The target is a hemerythrin domain-containing protein from Nonomuraea spiralis, possibly a single domain of the full protein. Its binding site lies mostly on helices, where nonpolar and charged side chains mingle, and extends onto a loop near the C-terminus.

Target sequence: MRDLRTHCLTFCSALTTHHTGEDDTAFPVLAAEFPDLRPVLEELRRDHVQVAALMRSLETLLSDDSPPDRDVRTELDTLSALLESHFTYEEKRIATALDSLPPSTWTTPTFLNP

The starting design was a 72-residue minibinder with three strands and a helix: QSIEIKINLKKLSNGNYLYRVQIEEDGNQLFLLAVKGDDSEESVKEVEDFAKKFMERLKIFEKEKKKLKKKQ

Predicted starting complex, target first:
């Protein structure tokens, strides 16, 4: 039980950092550079609000006062499903939009090796 | 299984760089975007390190979810 709480809180912290960076920096820059992406970015930001609410609910359920059973599993499943849908939507919509723009000038850093 | 990370950069008209990160490990896929003020090795490593840590934490989270399913 302690391992579950630790791992969930650690992931929630990383996810919050990621979404906050997108909301505060990456999405505004993308919206300015690619105005046609604005509706997609708004949908993604709304997803971030829902994810944050689920993370807060999960953190409460994992407190010492919460039963560690069916409610925890339900909330984990709900968060996981929302995250899977969110990541898939972000990849498909953002990547598709970026690929449709002229010209493709993506570069790959040569000092990063597999 | 090995981790695969692909990072591509695009310079934006405002001088910033858009980082496109694709990560695949053990059937898990993740797509991340980041914006940095430059394309320096330090900035690329920061993006790479964040992506690796995020994927690691996601994998552990998924494993903990599956453990709960097995117990009931």
């Amino acid at each position: 039980m302690r391992d579950l709480r630790t791992h969930c809180l650690t992931f929630c912290s990383a996810l919050t950092t990621h979404h906050t960076g997108e909301d505060d920096t990456a999405f505004p820059v993308l919206a300015a550079e690619f105005p046609d992406l604005r509706p997609v970015l708004e949908e993604l930001r709304r997803d971030h609000v829902q994810v944050a609410a689920l993370m807060r609910s999960l953190e409460t359920l994992l407190s010492d006062d919460s039963p560690p059973d069916r409610d925890v599993r339900t909330e984990l499943d709900t968060l996981s499903a929302l995250l899977e849908s969110h990541f898939t939507y972000e990849e498909k919509r953002i990547a598709t939009a970026l690929d449709s723009l002229p010209p493709s000038t993506w570069t790959t850093p040569t000092f990063l090796n597999p | 299984q090995s981790i695969e990370i692909k990072i591509n950069l695009k310079k934006l008209s405002n001088g910033n760089y858009l980082y496109r990160v694709q990560i695949e490990e053990d059937g898990n896929q993740l797509f991340l975007l980041a914006v940095k003020g430059d394309d320096s090795e330090e900035s690329v490593k920061e993006v790479e390190d964040f992506a690796k840590k995020f994927m690691e934490r996601l994998k552990i989270f998924e494993k903990e979810k599956k453990k709960l399913k097995k117990k009931q």

All structures and changes in binding described here were computed, and none was checked by experiment. Each mutant was compared with its parent, the best design up to that point.

## Mutant 1: L18F and L32K

The binder's Leu18, on strand 2, lay against target Leu30 and Leu98, while Leu32, on strand 3, touched target His18. The mutant was predicted to bind much more weakly, and both mutations were dropped. No reliable pose emerged, so either the added bulk or the new charge could have been responsible.

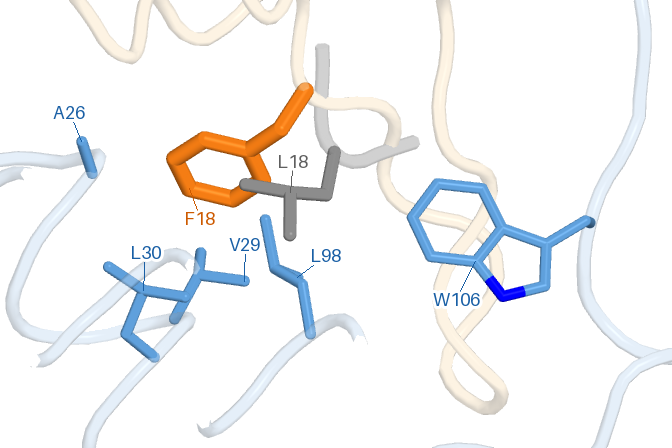
L18F near target Leu30 and Leu98, with the old side chain gray, the new one orange and target residues blue. Throughout, dashed lines are the polar contacts of just the one model drawn; some don't hold up in repeat predictions, and the text doesn't count them.

## Mutant 2: V35F and L58F

Val35, on the binder's third strand, contacted target Ala26 and Val29, and Leu58, on its helix, met target Phe11. Together the mutations were predicted to strengthen binding, and this became the parent. The binder shifted, bringing Phe35 against target His18 while Phe58 stayed on Phe11. Aromatic rings may suit these aromatic partners, though neither mutation was tested alone.

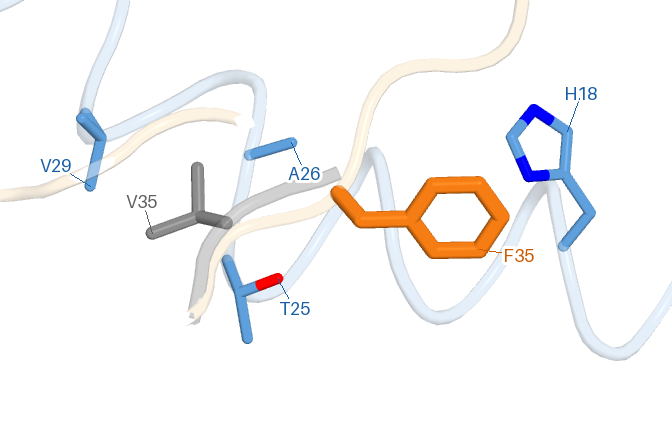
V35F with target His18, Thr25, Ala26 and Val29.

## Mutant 3: L68Y

Late in the binder's helix, Leu68 touched target Val72 and Arg73. Tyrosine here was predicted to bind more tightly and was kept. It reached target Met1, Leu4, Asp69 and Val72, and hydrogen-bonded to Asp69. A broad ring with a polar tip probably suits this patch of nonpolar side chains beside an acid.

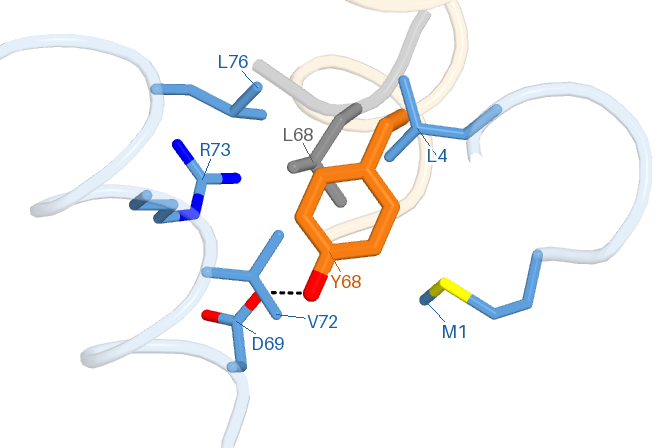
L68Y with target Met1, Leu4, Asp69 and Val72.

## Mutant 4: F54Y

The binder's helical Phe54 rested on target Phe11, Ala14 and Leu15. Adding a hydroxyl was predicted to weaken binding greatly, so the parent stood. Tyr54 kept those neighbors, but the pose moved and binder Ile3 lost its backbone pairing with target Leu112. This nonpolar patch probably offers a hydroxyl little to repay the loss of surrounding water.

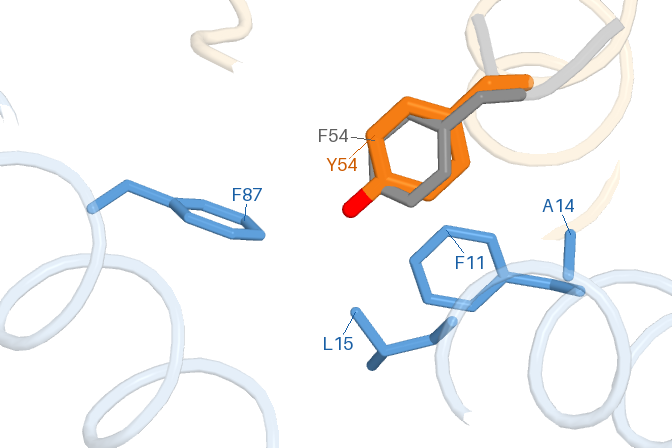
F54Y with target Phe11, Ala14 and Leu15.

## Mutant 5: L33F, F54W and K69H

Binder Leu33 touched target His18, Phe54 occupied the Phe11 patch, and Lys69 formed a salt bridge with target Asp77. Weaker binding was predicted, and the set was discarded. Phe33 additionally reached target Phe87, Trp54 kept the same partners, and His69 replaced the salt bridge with a hydrogen bond. Crowding at position 54 or the lost charge pair may have contributed.

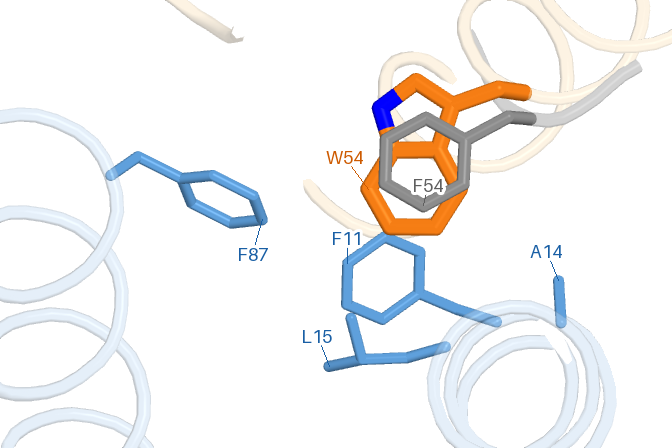
F54W with target Phe11, Ala14, Leu15 and Phe87.

## Mutant 6: L9I, S13K and R57Y

In the binder, Leu9 made a backbone hydrogen bond to target Ser104, and the loop residue Ser13 bonded to target Glu33. Arg57 lay along target Thr10 and Phe11, bonding to the Thr10 backbone. Predicted binding was essentially unchanged, and the parent stayed. Ile9 only grazed the target, Lys13 retained a backbone bond to Glu33, and Tyr57 lost its hydrogen bond but reached target Ala14. Gains and losses may have canceled.

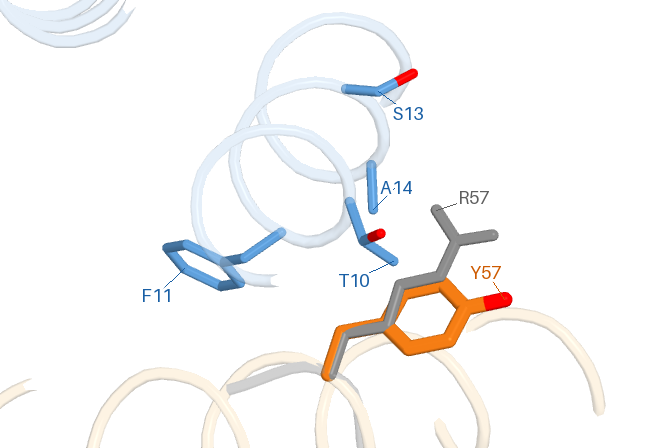
R57Y with target Thr10, Phe11 and Ala14.

## Mutant 7: S2F, I3F and F50S

Binder Ser2 had no stable partner, Ile3 paired with target Leu112, and the helical Phe50 covered target Thr17 and His18. This combination was predicted to bind far more weakly and was rejected. The pose changed, and none of the new residues held a lasting contact. Serine was probably too small to replace the ring, although the disturbed first strand could also have mattered.

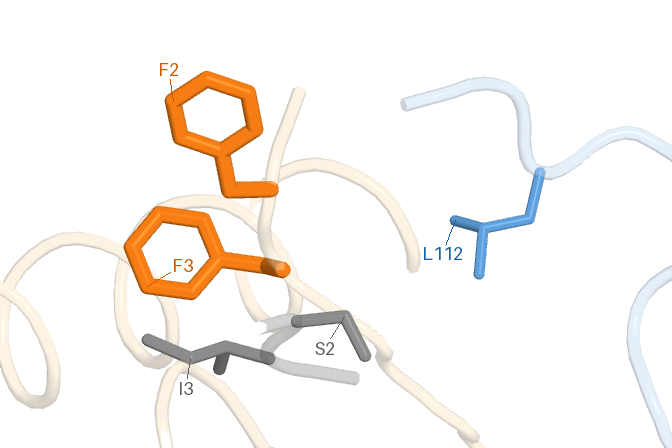
I3F and S2F near target Leu112.

## Mutant 8: E4D, A34G and E64N

The binder's Glu4 touched target Pro109 and Phe111, and Ala34 made a backbone bond to target Glu22. Glu64 contacted target Leu4, His7 and the like-charged Asp3. The mutations were predicted to weaken binding sharply and were not kept. Asn64 removed the like-charge pairing, but Asp4 lost its contacts and Gly34 its hydrogen bond. Glycine's flexibility may have loosened strand 3, outweighing any electrostatic relief.

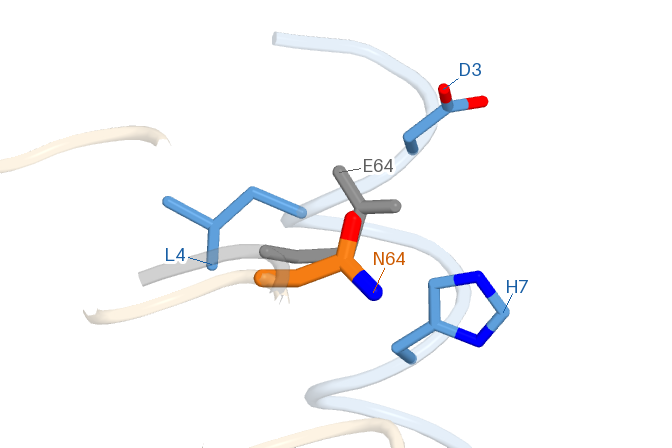
E64N with target Asp3, Leu4 and His7.

## Mutant 9: N8K, Y68G and K69L

Binder Asn8 hydrogen-bonded to target Ser104 and touched Trp106, while Tyr68 and Lys69 engaged target Asp69 and Asp77, respectively. The mutant was predicted to bind more weakly, leaving the parent in place. Lys8 and Gly68 merely brushed the target, and Leu69 met target Leu76 but gave up the salt bridge. Removing the tyrosine ring plausibly contributed, as may glycine's poor fit to a helix.

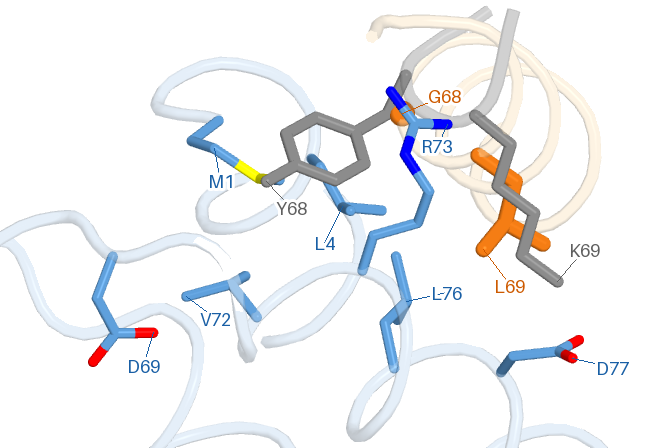
Y68G and K69L with target Asp69, Arg73, Leu76 and Asp77.

## Mutant 10: K10Q, L12R and Y68F

On binder strand 1, Lys10 bonded to the backbone of target Leu98, and Leu12 touched target Val29 and Glu33. Tyr68 bonded to target Asp69. Predicted binding fell steeply, and all three mutations were dropped. Arg12 gained a salt bridge to Glu33 and Phe68 touched more of the target, but the hydrogen bonds from positions 10 and 68 disappeared. The new contacts apparently could not compensate.

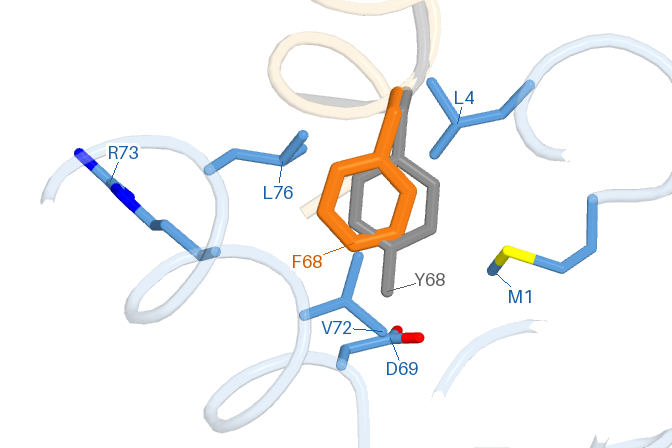
Y68F with target Leu4, Asp69, Arg73 and Leu76.

## Mutant 11: S13E, L33M and K36Y

Binder Ser13 bonded to target Glu33, Leu33 touched target His18, and Lys36 lay across target Thr25 and Val29. These mutations were predicted to weaken binding and were set aside. Met33 and Tyr36 kept the old partners, whereas Glu13 lost steady contact. Repulsion between Glu13 and target Glu33 is a plausible cause.

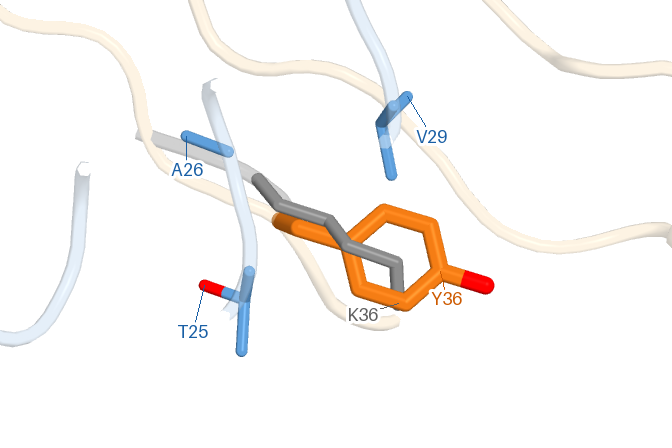
K36Y with target Thr25, Ala26 and Val29.

## Mutant 12: F31I, L32A and F54L

On binder strand 3, Phe31 touched target Phe87, and Leu32 touched target Glu90 and Glu91. Phe54 sat on target Phe11, Ala14 and Leu15. The mutant was predicted to bind more tightly and became the parent. Ile31 and Leu54 kept the same partners, Ala32 met Phe87 and Glu91, and binder Gln22 also reached Glu91. Smaller nonpolar side chains may have let the surfaces settle together, though no single mutation can be credited. The Ile3 pairing with target Leu112 vanished, suggesting it was dispensable.

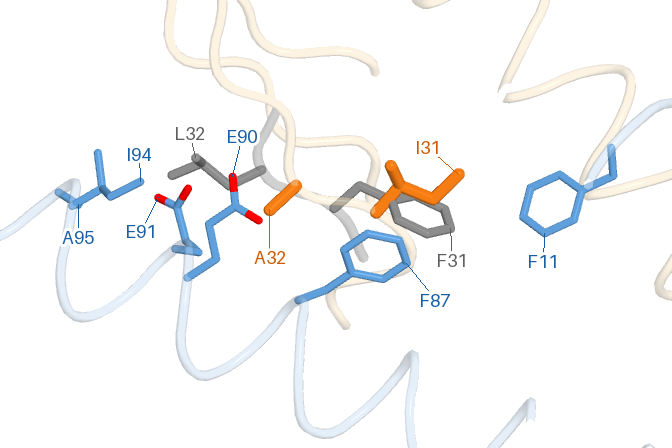
L32A and F31I with target Phe87, Glu90 and Glu91.

## Mutant 13: F35I and Y68N

The binder's Phe35 lay against target His18, and Tyr68 spanned target Met1, Leu4, Asp69 and Val72. Replacing both was predicted to weaken binding severely, so both rings stayed. The complex could not be modelled with confidence, but the smaller side chains presumably covered less of these two patches.

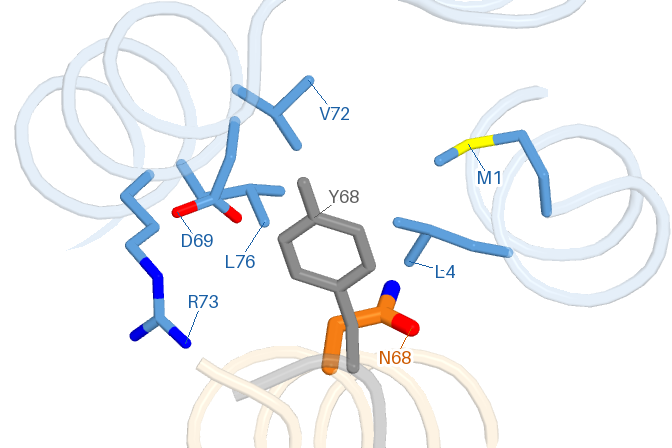
Y68N laid onto the parent's pose, with target Met1, Leu4, Asp69 and Val72.

## Mutant 14: F61L and K67F

In the binder's helix, Phe61 nestled among target Leu4, His7, Cys8, Phe11, Leu76 and Leu79, while Lys67 scarcely reached target Asp3. The pair was predicted to bind much more weakly and was discarded. No dependable pose was found. Leucine may have underfilled the pocket, though an effect of Phe67 cannot be excluded.

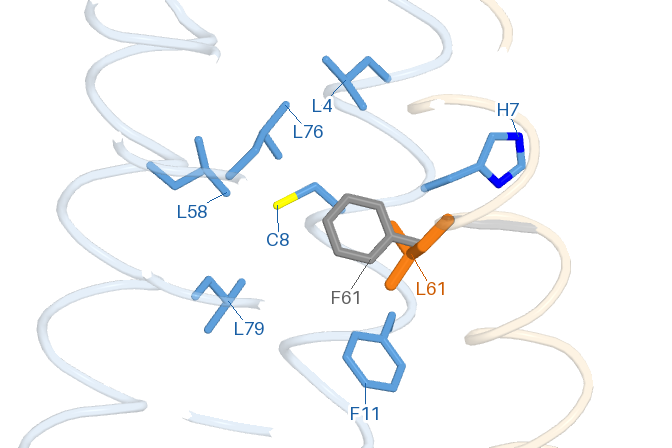
F61L laid onto the parent's pose, with target Cys8, Phe11, Leu76 and Leu79.

## Mutant 15: R57K

Binder Arg57 ran along target Thr10, Phe11 and Ala14 and bonded to the Thr10 backbone. Lysine was predicted to bind about equally well and was not adopted. It kept those neighbors without the hydrogen bond, suggesting that covering this surface mattered more than the bond.

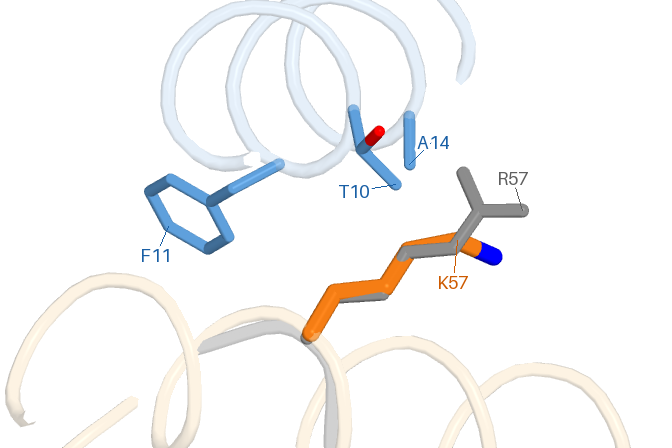
R57K with target Thr10, Phe11 and Ala14.

## Mutant 16: L12K

Leu12, on the binder's first strand, rested against target Glu33. The mutation was predicted to weaken binding substantially and was rejected. Lys12 formed a salt bridge with Glu33 and bonded to the target's Val29 backbone, but neighboring binder Ser13 lost its backbone bond to Glu33. As with arginine earlier, the charge pair may not have repaid the cost of stripping water from a charged group.

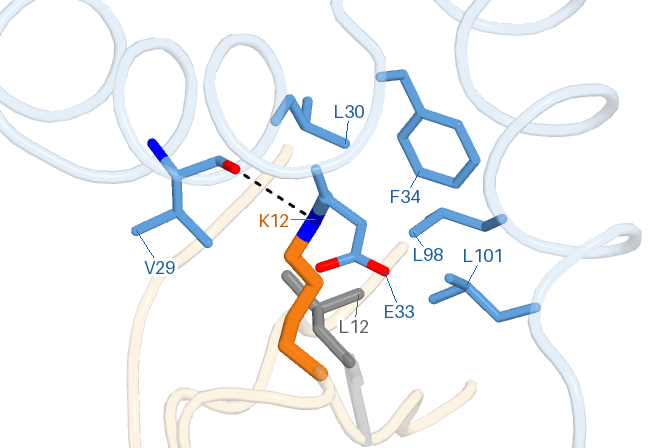
L12K with target Val29, Leu30, Glu33 and Phe34.

## What the predictions favor

Mutant 12 was the best design, carrying F31I, L32A, V35F, F54L, L58F and L68Y. It was predicted to bind far more tightly than the starting design, with a confidently modelled interface.

Final sequence: QSIEIKINLKKLSNGNYLYRVQIEEDGNQLIALAFKGDDSEESVKEVEDFAKKLMERFKIFEKEKKKYKKKQ

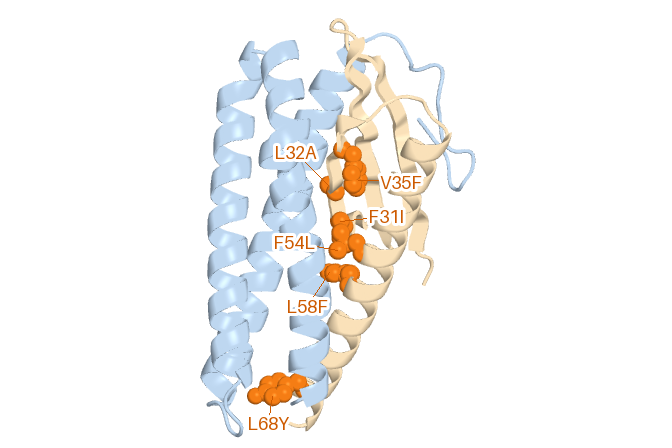
The final complex, with the target pale blue, the binder pale orange and side chains differing from the start as orange spheres.

The predictions favor a binder helix with a nonpolar face toward target Phe11: leucine at 54 and phenylalanine at 58 and 61. Tyr68 extends that face and bonds to target Asp69, the clearest individual gain. Binder Phe35 and Phe50 meet target His18, while the compact Ile31 and Ala32 fit against target Phe87, although these preferences rest on combined mutations.

Polar links complete the modelled interface, joining binder Ser13 to target Glu33, Lys69 to Asp77, and the Ala34 backbone to Glu22. Position 57 accepts arginine or lysine. The predictions argue against tyrosine at 54 and a positive charge at 12 and, less certainly, against an acid at 13, glycine at 34, or smaller side chains at 35, 50, 61 and 68.